Student: The target is a bacterial phenylacetic acid degradation protein: MDGSGFFAKIVRGELPQAPIATLLGWKFVDFDAEQQVIKVEMQARPEFLNPAGLIHGGMLAAMLDETLSPALAATLGPGEFAPTLEIKVNFVSPAKVGRIFGTGRIVSRGRSICFLEGQLHDEQATLLATGSATSKIGRSR

The starting minibinder is: MTELERTMALVVRRAEKNGQEEIARFVRKVLRFSERGGRLDQMDIFFLYMMANQLAQAVDDPEAKEAAQRLMDILSQ

Predicted structure:
């Protein structure tokens, strides 16, 4: 593996896992190479609840960002990084404390710009959120 | 059967023994693709490495940790 990206180093144990991934209980579940779809699992924690007793939309947006980023990271070459420029989220159903599943894919990857999309579901396969993101691919030298 | 394929098969067995069904399913899928003559690309290598690391972190079983580490070592070459 010739990756030098920040995520690849975390996977190899060369850097600590990012605190956000730990907070979200993030783990890799599957990658479908034919469809180019990643699947991940995360945990919606009681600390994420809003005053109405539902998971805060901002935390769902973070879960979506953590769903999409590894799919892009897996395509990056040495010295490349891809910060998110924009993420848009539609909150479809209320989310509760418990397991949250993310699916995501690269819609289009150019030299500098990548478009991604994904979804969050709960353990009963209820669609919680849909989202799209734009990332800029840069080099760190 | 290559060393990589034998090591993936070992990881599958250790994951199954330890109740790690999602890990076993993913690695078995990649193993079957390789056994049918498929060539593993950068993304396959990346996600295999990630899944091996997750197995090593998820279980206390020394044999499963050793199999996971062996796979990660092969993938890093």
């Amino acid at each position: 593996m010739d990756g030098s990206g920040f995520f690849a180093k975390i996977v190899r144990g060369e850097l600590p896992q990012a605190p956000i991934a730990t907070l979200l209980g993030w783990k890799f579940v599957d990658f479908d190479a034919e469809q180019q779809v990643i699947k991940v699992e995360m945990q919606a924690r009681p600390e994420f609840l809003n005053p109405a007793g539902l998971i805060h939309g901002g935390m769902l947006a973070a879960m979506l960002d953590e769903t999409l980023s590894p799919a892009l990271a897996a395509t990056l070459g040495p010295g490349e990084f891809a910060p998110t420029l924009e993420i848009k989220v539609n909150f479809v159903s209320p989310a509760k404390v418990g397991r949250i599943f993310g699916t995501g894919r690269i819609v289009s990857r150019g030299r500098s710009i990548c478009f991604l999309e994904g979804q969050l579901h709960d353990e009963q396969a209820t669609l919680l959120a849909t989202g799209s993101a734009t990332s800029k691919i840069g080099r760190s030298r | 059967m290559t060393e990589l394929e034998r090591t993936m098969a070992l990881v599958v067995r250790r994951a199954e023994k330890n109740g790690q069904e999602e890990i076993a399913r993913f690695v078995r899928k990649v193993l079957r693709f390789s056994e049918r003559g498929g060539r593993l690309d950068q993304m396959d290598i990346f996600f295999l490495y990630m899944m091996a690391n997750q197995l090593a972190q998820a279980v206390d079983d020394p044999e499963a940790k050793e199999a996971a580490q062996r796979l990660m070592d092969i993938l890093s070459q």

Tutor: All the structures and binding effects we discuss are computed predictions, not measurements.

Student: In the first round, is the binder improved by M50L?

Tutor: It appears so: predicted binding improves. On the binder's third helix, M50 touches the target's V11 and W26, while leucine keeps W26 and trades V11 for P16. The branched, less flexible side chain may suit this nonpolar patch better. This variant becomes the reference, the best design so far, on which the next mutations are made.

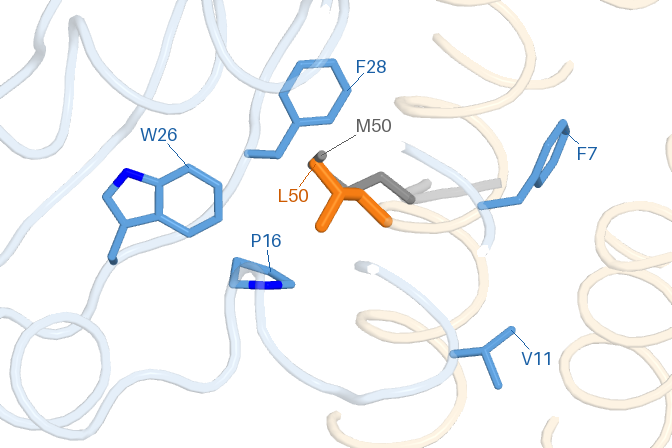
M50L, with the old side chain in gray, the new one in orange, and target residues including V11, P16 and W26 in blue. In every panel, a dashed line is a polar contact in that particular model; the description keeps to bonds found in a majority of the models.

Student: What's the binding verdict on F26L+L50I?

Tutor: Unfavorable: much weaker predicted binding, so the reference stays. F26, on the binder's second helix, lies against the target's F28, D30 and F31, and L50 meets the target's P16 and W26. The variant cannot be placed reliably, so its contacts are unknown, and this round cannot apportion blame between the mutations.

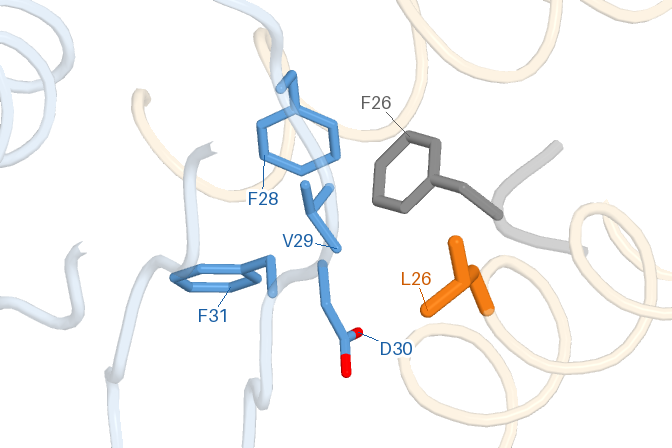
F26L beside target residues F28, V29, D30 and F31.

Student: Is binding preserved, improved, or reduced following M43P+S76D?

Tutor: Greatly improved in the prediction, and both carry forward. On the binder's fourth helix, S76 only grazes the target's M1 and V11. Aspartate settles against the target's G5, F6 and F7 and hydrogen-bonds to the backbone of F6, F7 and A8. A target helix begins there, and its exposed amides plausibly welcome a negative charge.

On the third helix, P43 keeps methionine's contact with the target's F31 but gives up A74 and T75. Elsewhere, binder residues Q42, F46 and F47 gain the target's F7, V11 and P70, respectively. The aspartate is a tempting explanation, but neither mutation is tested alone.

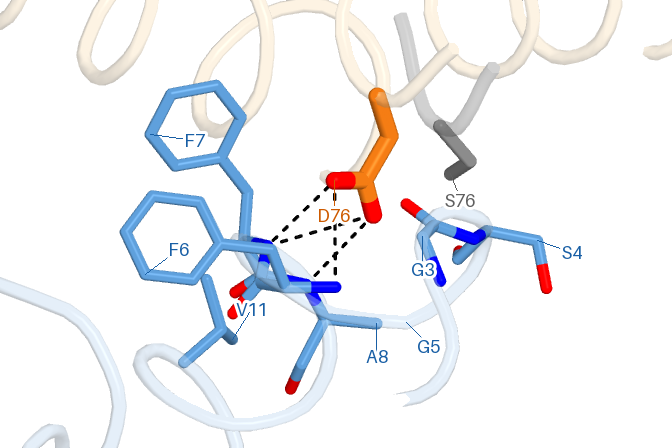
S76D beside target residues G5, F6, F7 and A8.

Student: Should I expect F47R to leave binding intact, or change it?

Tutor: Expect a large change for the worse. The binder's F47, on the third helix, nestles among the target's F28, F31, I38, P70 and A74. The arginine variant has no trustworthy placement, but burying a charge among those nonpolar residues would probably be costly. F47 stays.

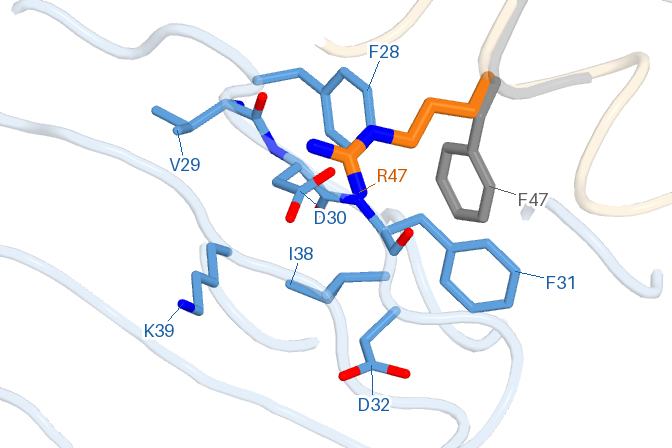
F47R, laid onto the earlier design's pose, near target residues F28, F31 and I38.

Student: Say what Q42F+D76K does to the interaction.

Tutor: It loosens the modelled interaction greatly, and neither is kept. The binder's Q42, on the third helix, hydrogen-bonds to the target backbone at A74 and L76. Phenylalanine touches the target's F6, F7 and A74 but cannot make those bonds. Lysine reaches the target's F7 and V11, without aspartate's backbone bonds. The binder's F46 also exchanges the target's V11, L15 and A73 for F6. Lost hydrogen bonds are a likely cause, though each site's share is unknown.

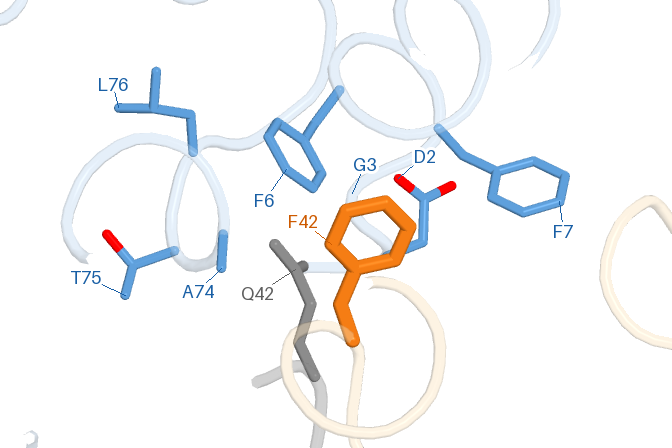
Q42F among target residues F6, F7, A74 and L76.

Student: Is the binder improved by F47L?

Tutor: It appears not; predicted binding worsens sharply, and the reference stands. No dependable complex emerges to show leucine's contacts. It is nonpolar, but may lack the size and flat shape with which phenylalanine fills the space around the target's F28, F31 and I38.

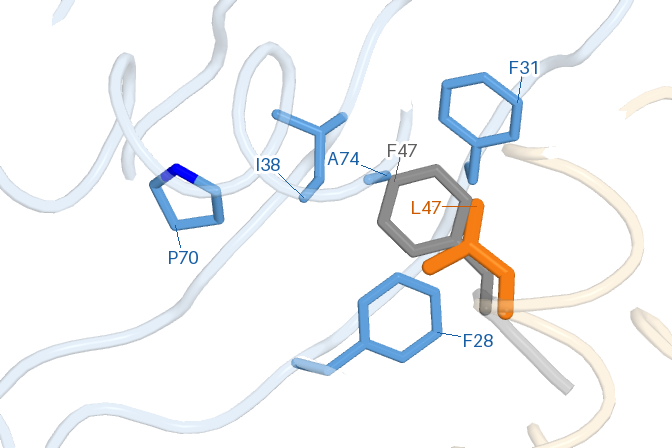
F47L among target residues F28, F31, I38, P70 and A74.

Student: What's the verdict on E22D+L50M?

Tutor: Unfavorable: far weaker computed binding, so both are dropped. On the binder's second helix, E22 sits near the target's similarly charged E41, while D22 just brushes the target's V29. The binder's L50 by now rests on the target's L15 and F28, and methionine shifts to V11, W26 and F28. The binder's Q42 also loses the target's F7, and F46 loses the target's I10 and L15. A penalty for methionine would agree with the first round, but it is not isolated here.

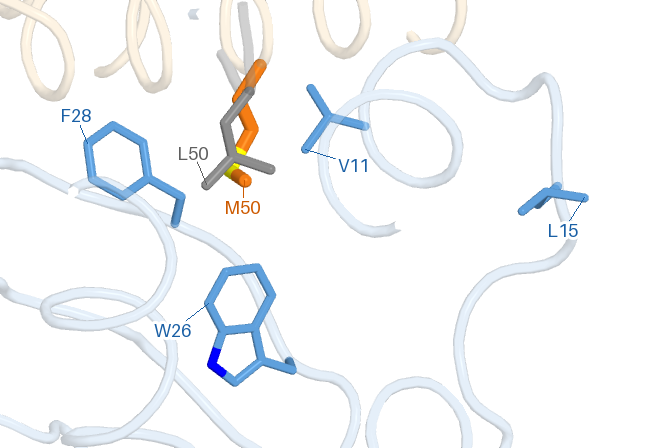
L50M beside target residues V11, L15, W26 and F28.

Student: Is binding preserved, improved, or reduced following Q54Y?

Tutor: Heavily reduced, the prediction says, so Q54 stays. This third-helix glutamine lies along the target's K27 and F28 and hydrogen-bonds to the backbone of F28. How the variant would sit is uncertain, but bulky tyrosine probably cannot reproduce that bond in the same space.

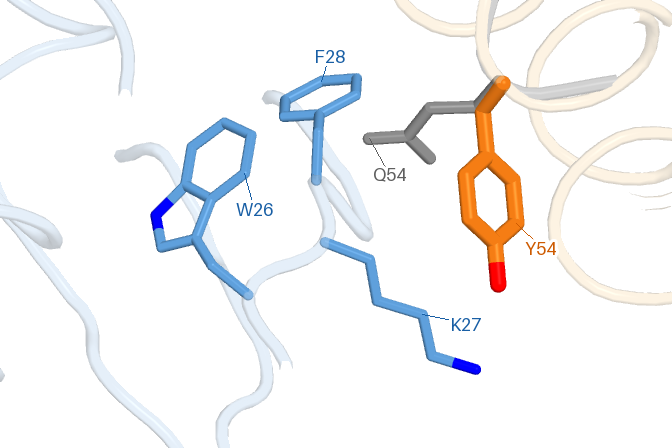
Q54Y, laid onto the earlier design's pose, beside target residues W26, K27 and F28.

Student: Should I expect E22D+I45M to leave binding intact, or change it?

Tutor: Expect a change for the better, and both join the reference. The binder's D22 remains near the target's E41, so the like charges persist. On the third helix, M45 touches the target's F7, as isoleucine does. The binder's L75 now reaches F7 too, while P43 loses the target's F31. These contacts don't clearly explain the gain or assign it to either mutation. Since E22D also appears in a losing pair, its own effect remains open.

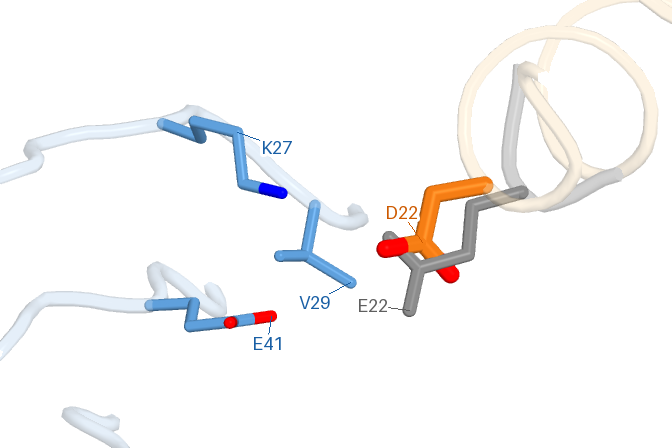
E22D near target residues K27, V29 and E41.

Student: Say what M51A does to the interaction.

Tutor: It tightens the predicted interaction and carries forward. On the binder's third helix, M51 touches the target's F28 and V29, whereas alanine touches only F28. Meanwhile, the binder's P43 regains the target's F31. Perhaps a small side chain lets the helix seat more comfortably.

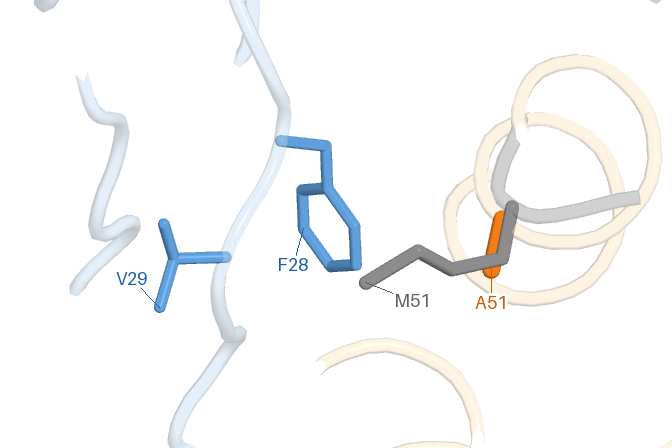
M51A beside target residues F28 and V29.

Student: Is the binder improved by D76E?

Tutor: It appears not; predicted binding hardly changes, so D76 stays. Glutamate keeps the contacts with the target's G5, F6 and F7 and the backbone bonds to F6, F7 and A8. That suggests the carboxylate matters more than the exact length of the side chain.

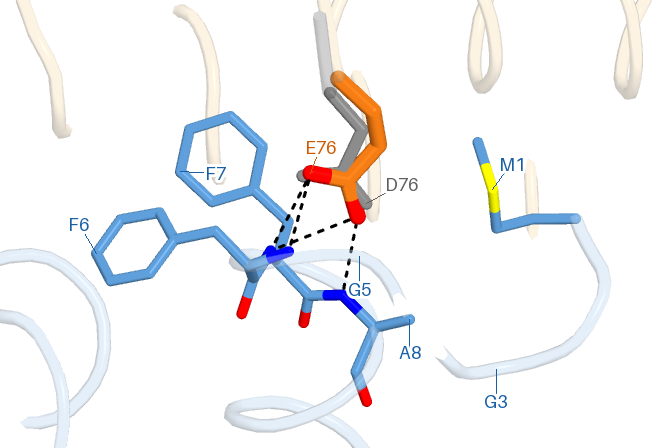
D76E beside target residues G5, F6, F7 and A8.

Student: What's the binding verdict on F26L alone?

Tutor: Unfavorable: much weaker modelled binding, so F26 stays. Leucine still meets the target's F28 and D30 but misses F31, and the binder's Q42 loses the target's F6. The ring seems necessary to span the target's F28 and F31. This mutation could account for the second round's result, though L50I remains untested alone.

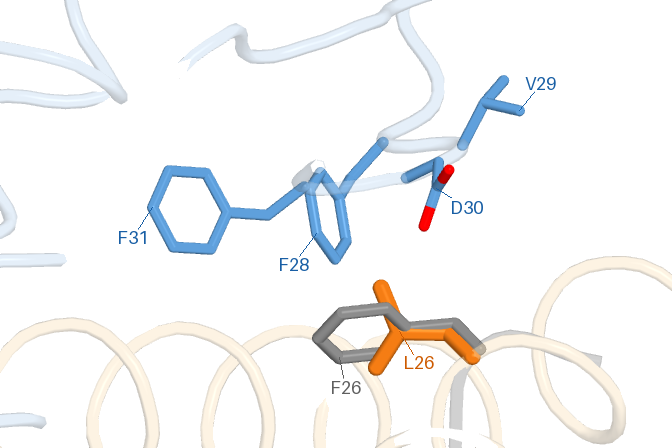
F26L with target residues F28, D30 and F31.

Student: Is binding preserved, improved, or reduced following D22Y?

Tutor: Preserved, by prediction, and the reference keeps D22. Tyrosine retains the contact with the target's V29 and replaces the like-charge pairing with a hydrogen bond to E41. That sounds helpful, yet brings no clear gain, so this position may contribute little.

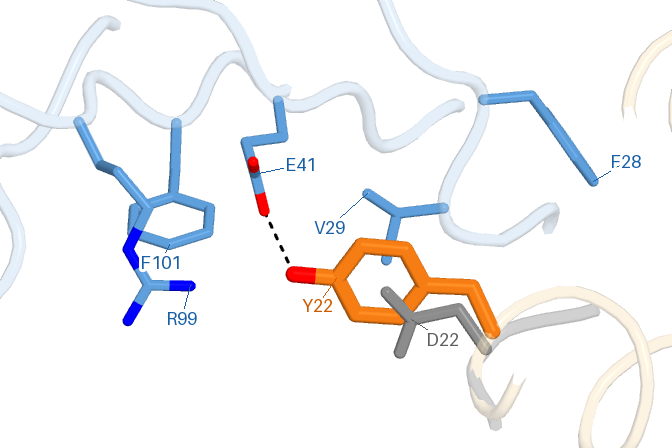
D22Y near target residues V29, E41, R99 and F101.

Student: Should I expect F47I to leave binding intact, or change it?

Tutor: Expect it to become much worse, so F47 remains. Isoleucine keeps the target's F28, F31 and A74 but no longer reaches I38 or P70, and the binder's P43 loses the target's F31. Together with arginine and leucine, this suggests a pocket that needs a large nonpolar ring to fill it.

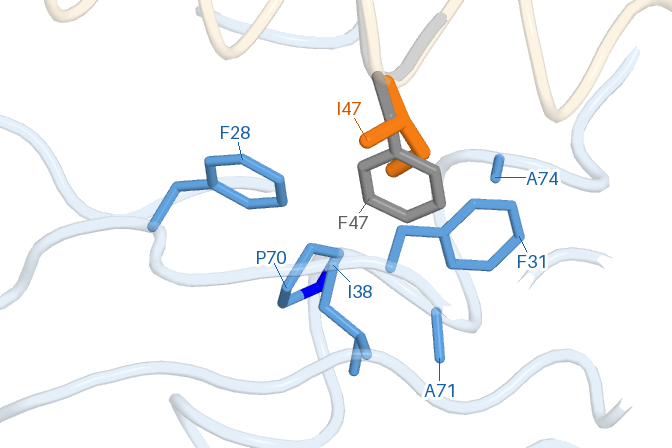
F47I among target residues F28, F31, I38, P70 and A74.

Student: Say what F26D does to the interaction.

Tutor: It greatly loosens the computed interaction and is not kept. Aspartate's contacts cannot be read with any confidence. As with leucine, the ring against the target's F28 and F31 is gone, and a negative charge near the target's D30 may add repulsion.

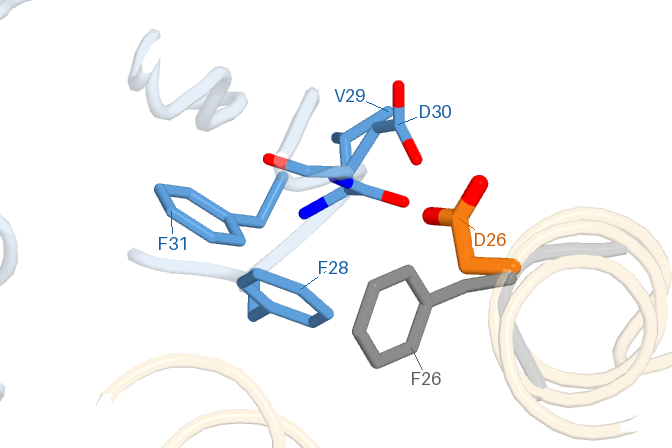
F26D, laid onto the earlier design's pose, beside target residues F28, D30 and F31.

Student: Is the binder improved by Q42I?

Tutor: It appears not; predicted binding worsens, and Q42 stays. Isoleucine keeps the target's F7 but loses F6 and the backbone bonds to A74 and L76. Phenylalanine also lacks those bonds, which supports a role for glutamine's polar tip.

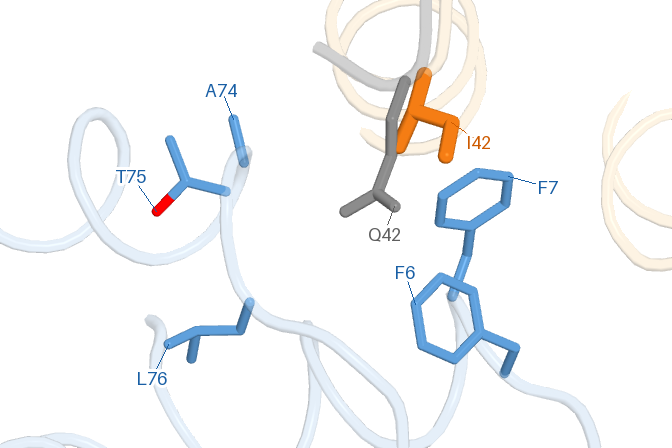
Q42I among target residues F6, F7, A74 and L76.

Student: Which design ranks best overall?

Tutor: The one carrying E22D+M43P+I45M+M50L+M51A+S76D. It is predicted to bind far better than the start, with a confidently modelled interface.

Its sequence is: MTELERTMALVVRRAEKNGQEDIARFVRKVLRFSERGGRLDQPDMFFLYLAANQLAQAVDDPEAKEAAQRLMDILDQ

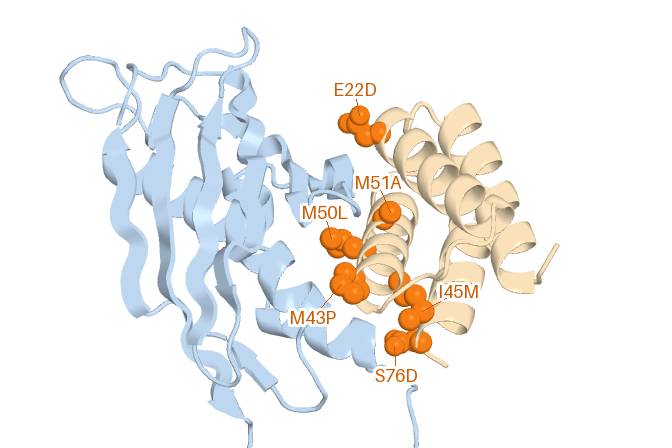
The whole final complex, with the target in pale blue, the binder in pale orange, and side chains that differ from the start as orange spheres.

Student: So what does this target want from a binder?

Tutor: The predictions favor phenylalanine at binder positions 26 and 47, against the target's F28 and F31. They also favor side chains that hydrogen-bond to the target's backbone: glutamine at 42 and 54, and aspartate or glutamate at 76. Leucine at 50 and a small alanine at 51 each outrank methionine, while 22 accepts aspartate or tyrosine. P43 and M45 belong to the best design, but their individual value is unknown.

In the modelled complex, the binder's F46 and Y49 cover the target's F7 and V11, and its K29 forms a salt bridge with the target's D30, though no round varies them.

The predictions argue against replacing the rings at 26 and 47 with aliphatic or charged side chains, and against trading the backbone-binding glutamines for greasy or bulky ones. Lysine at 76 is also suspect, although it appears only in a pair.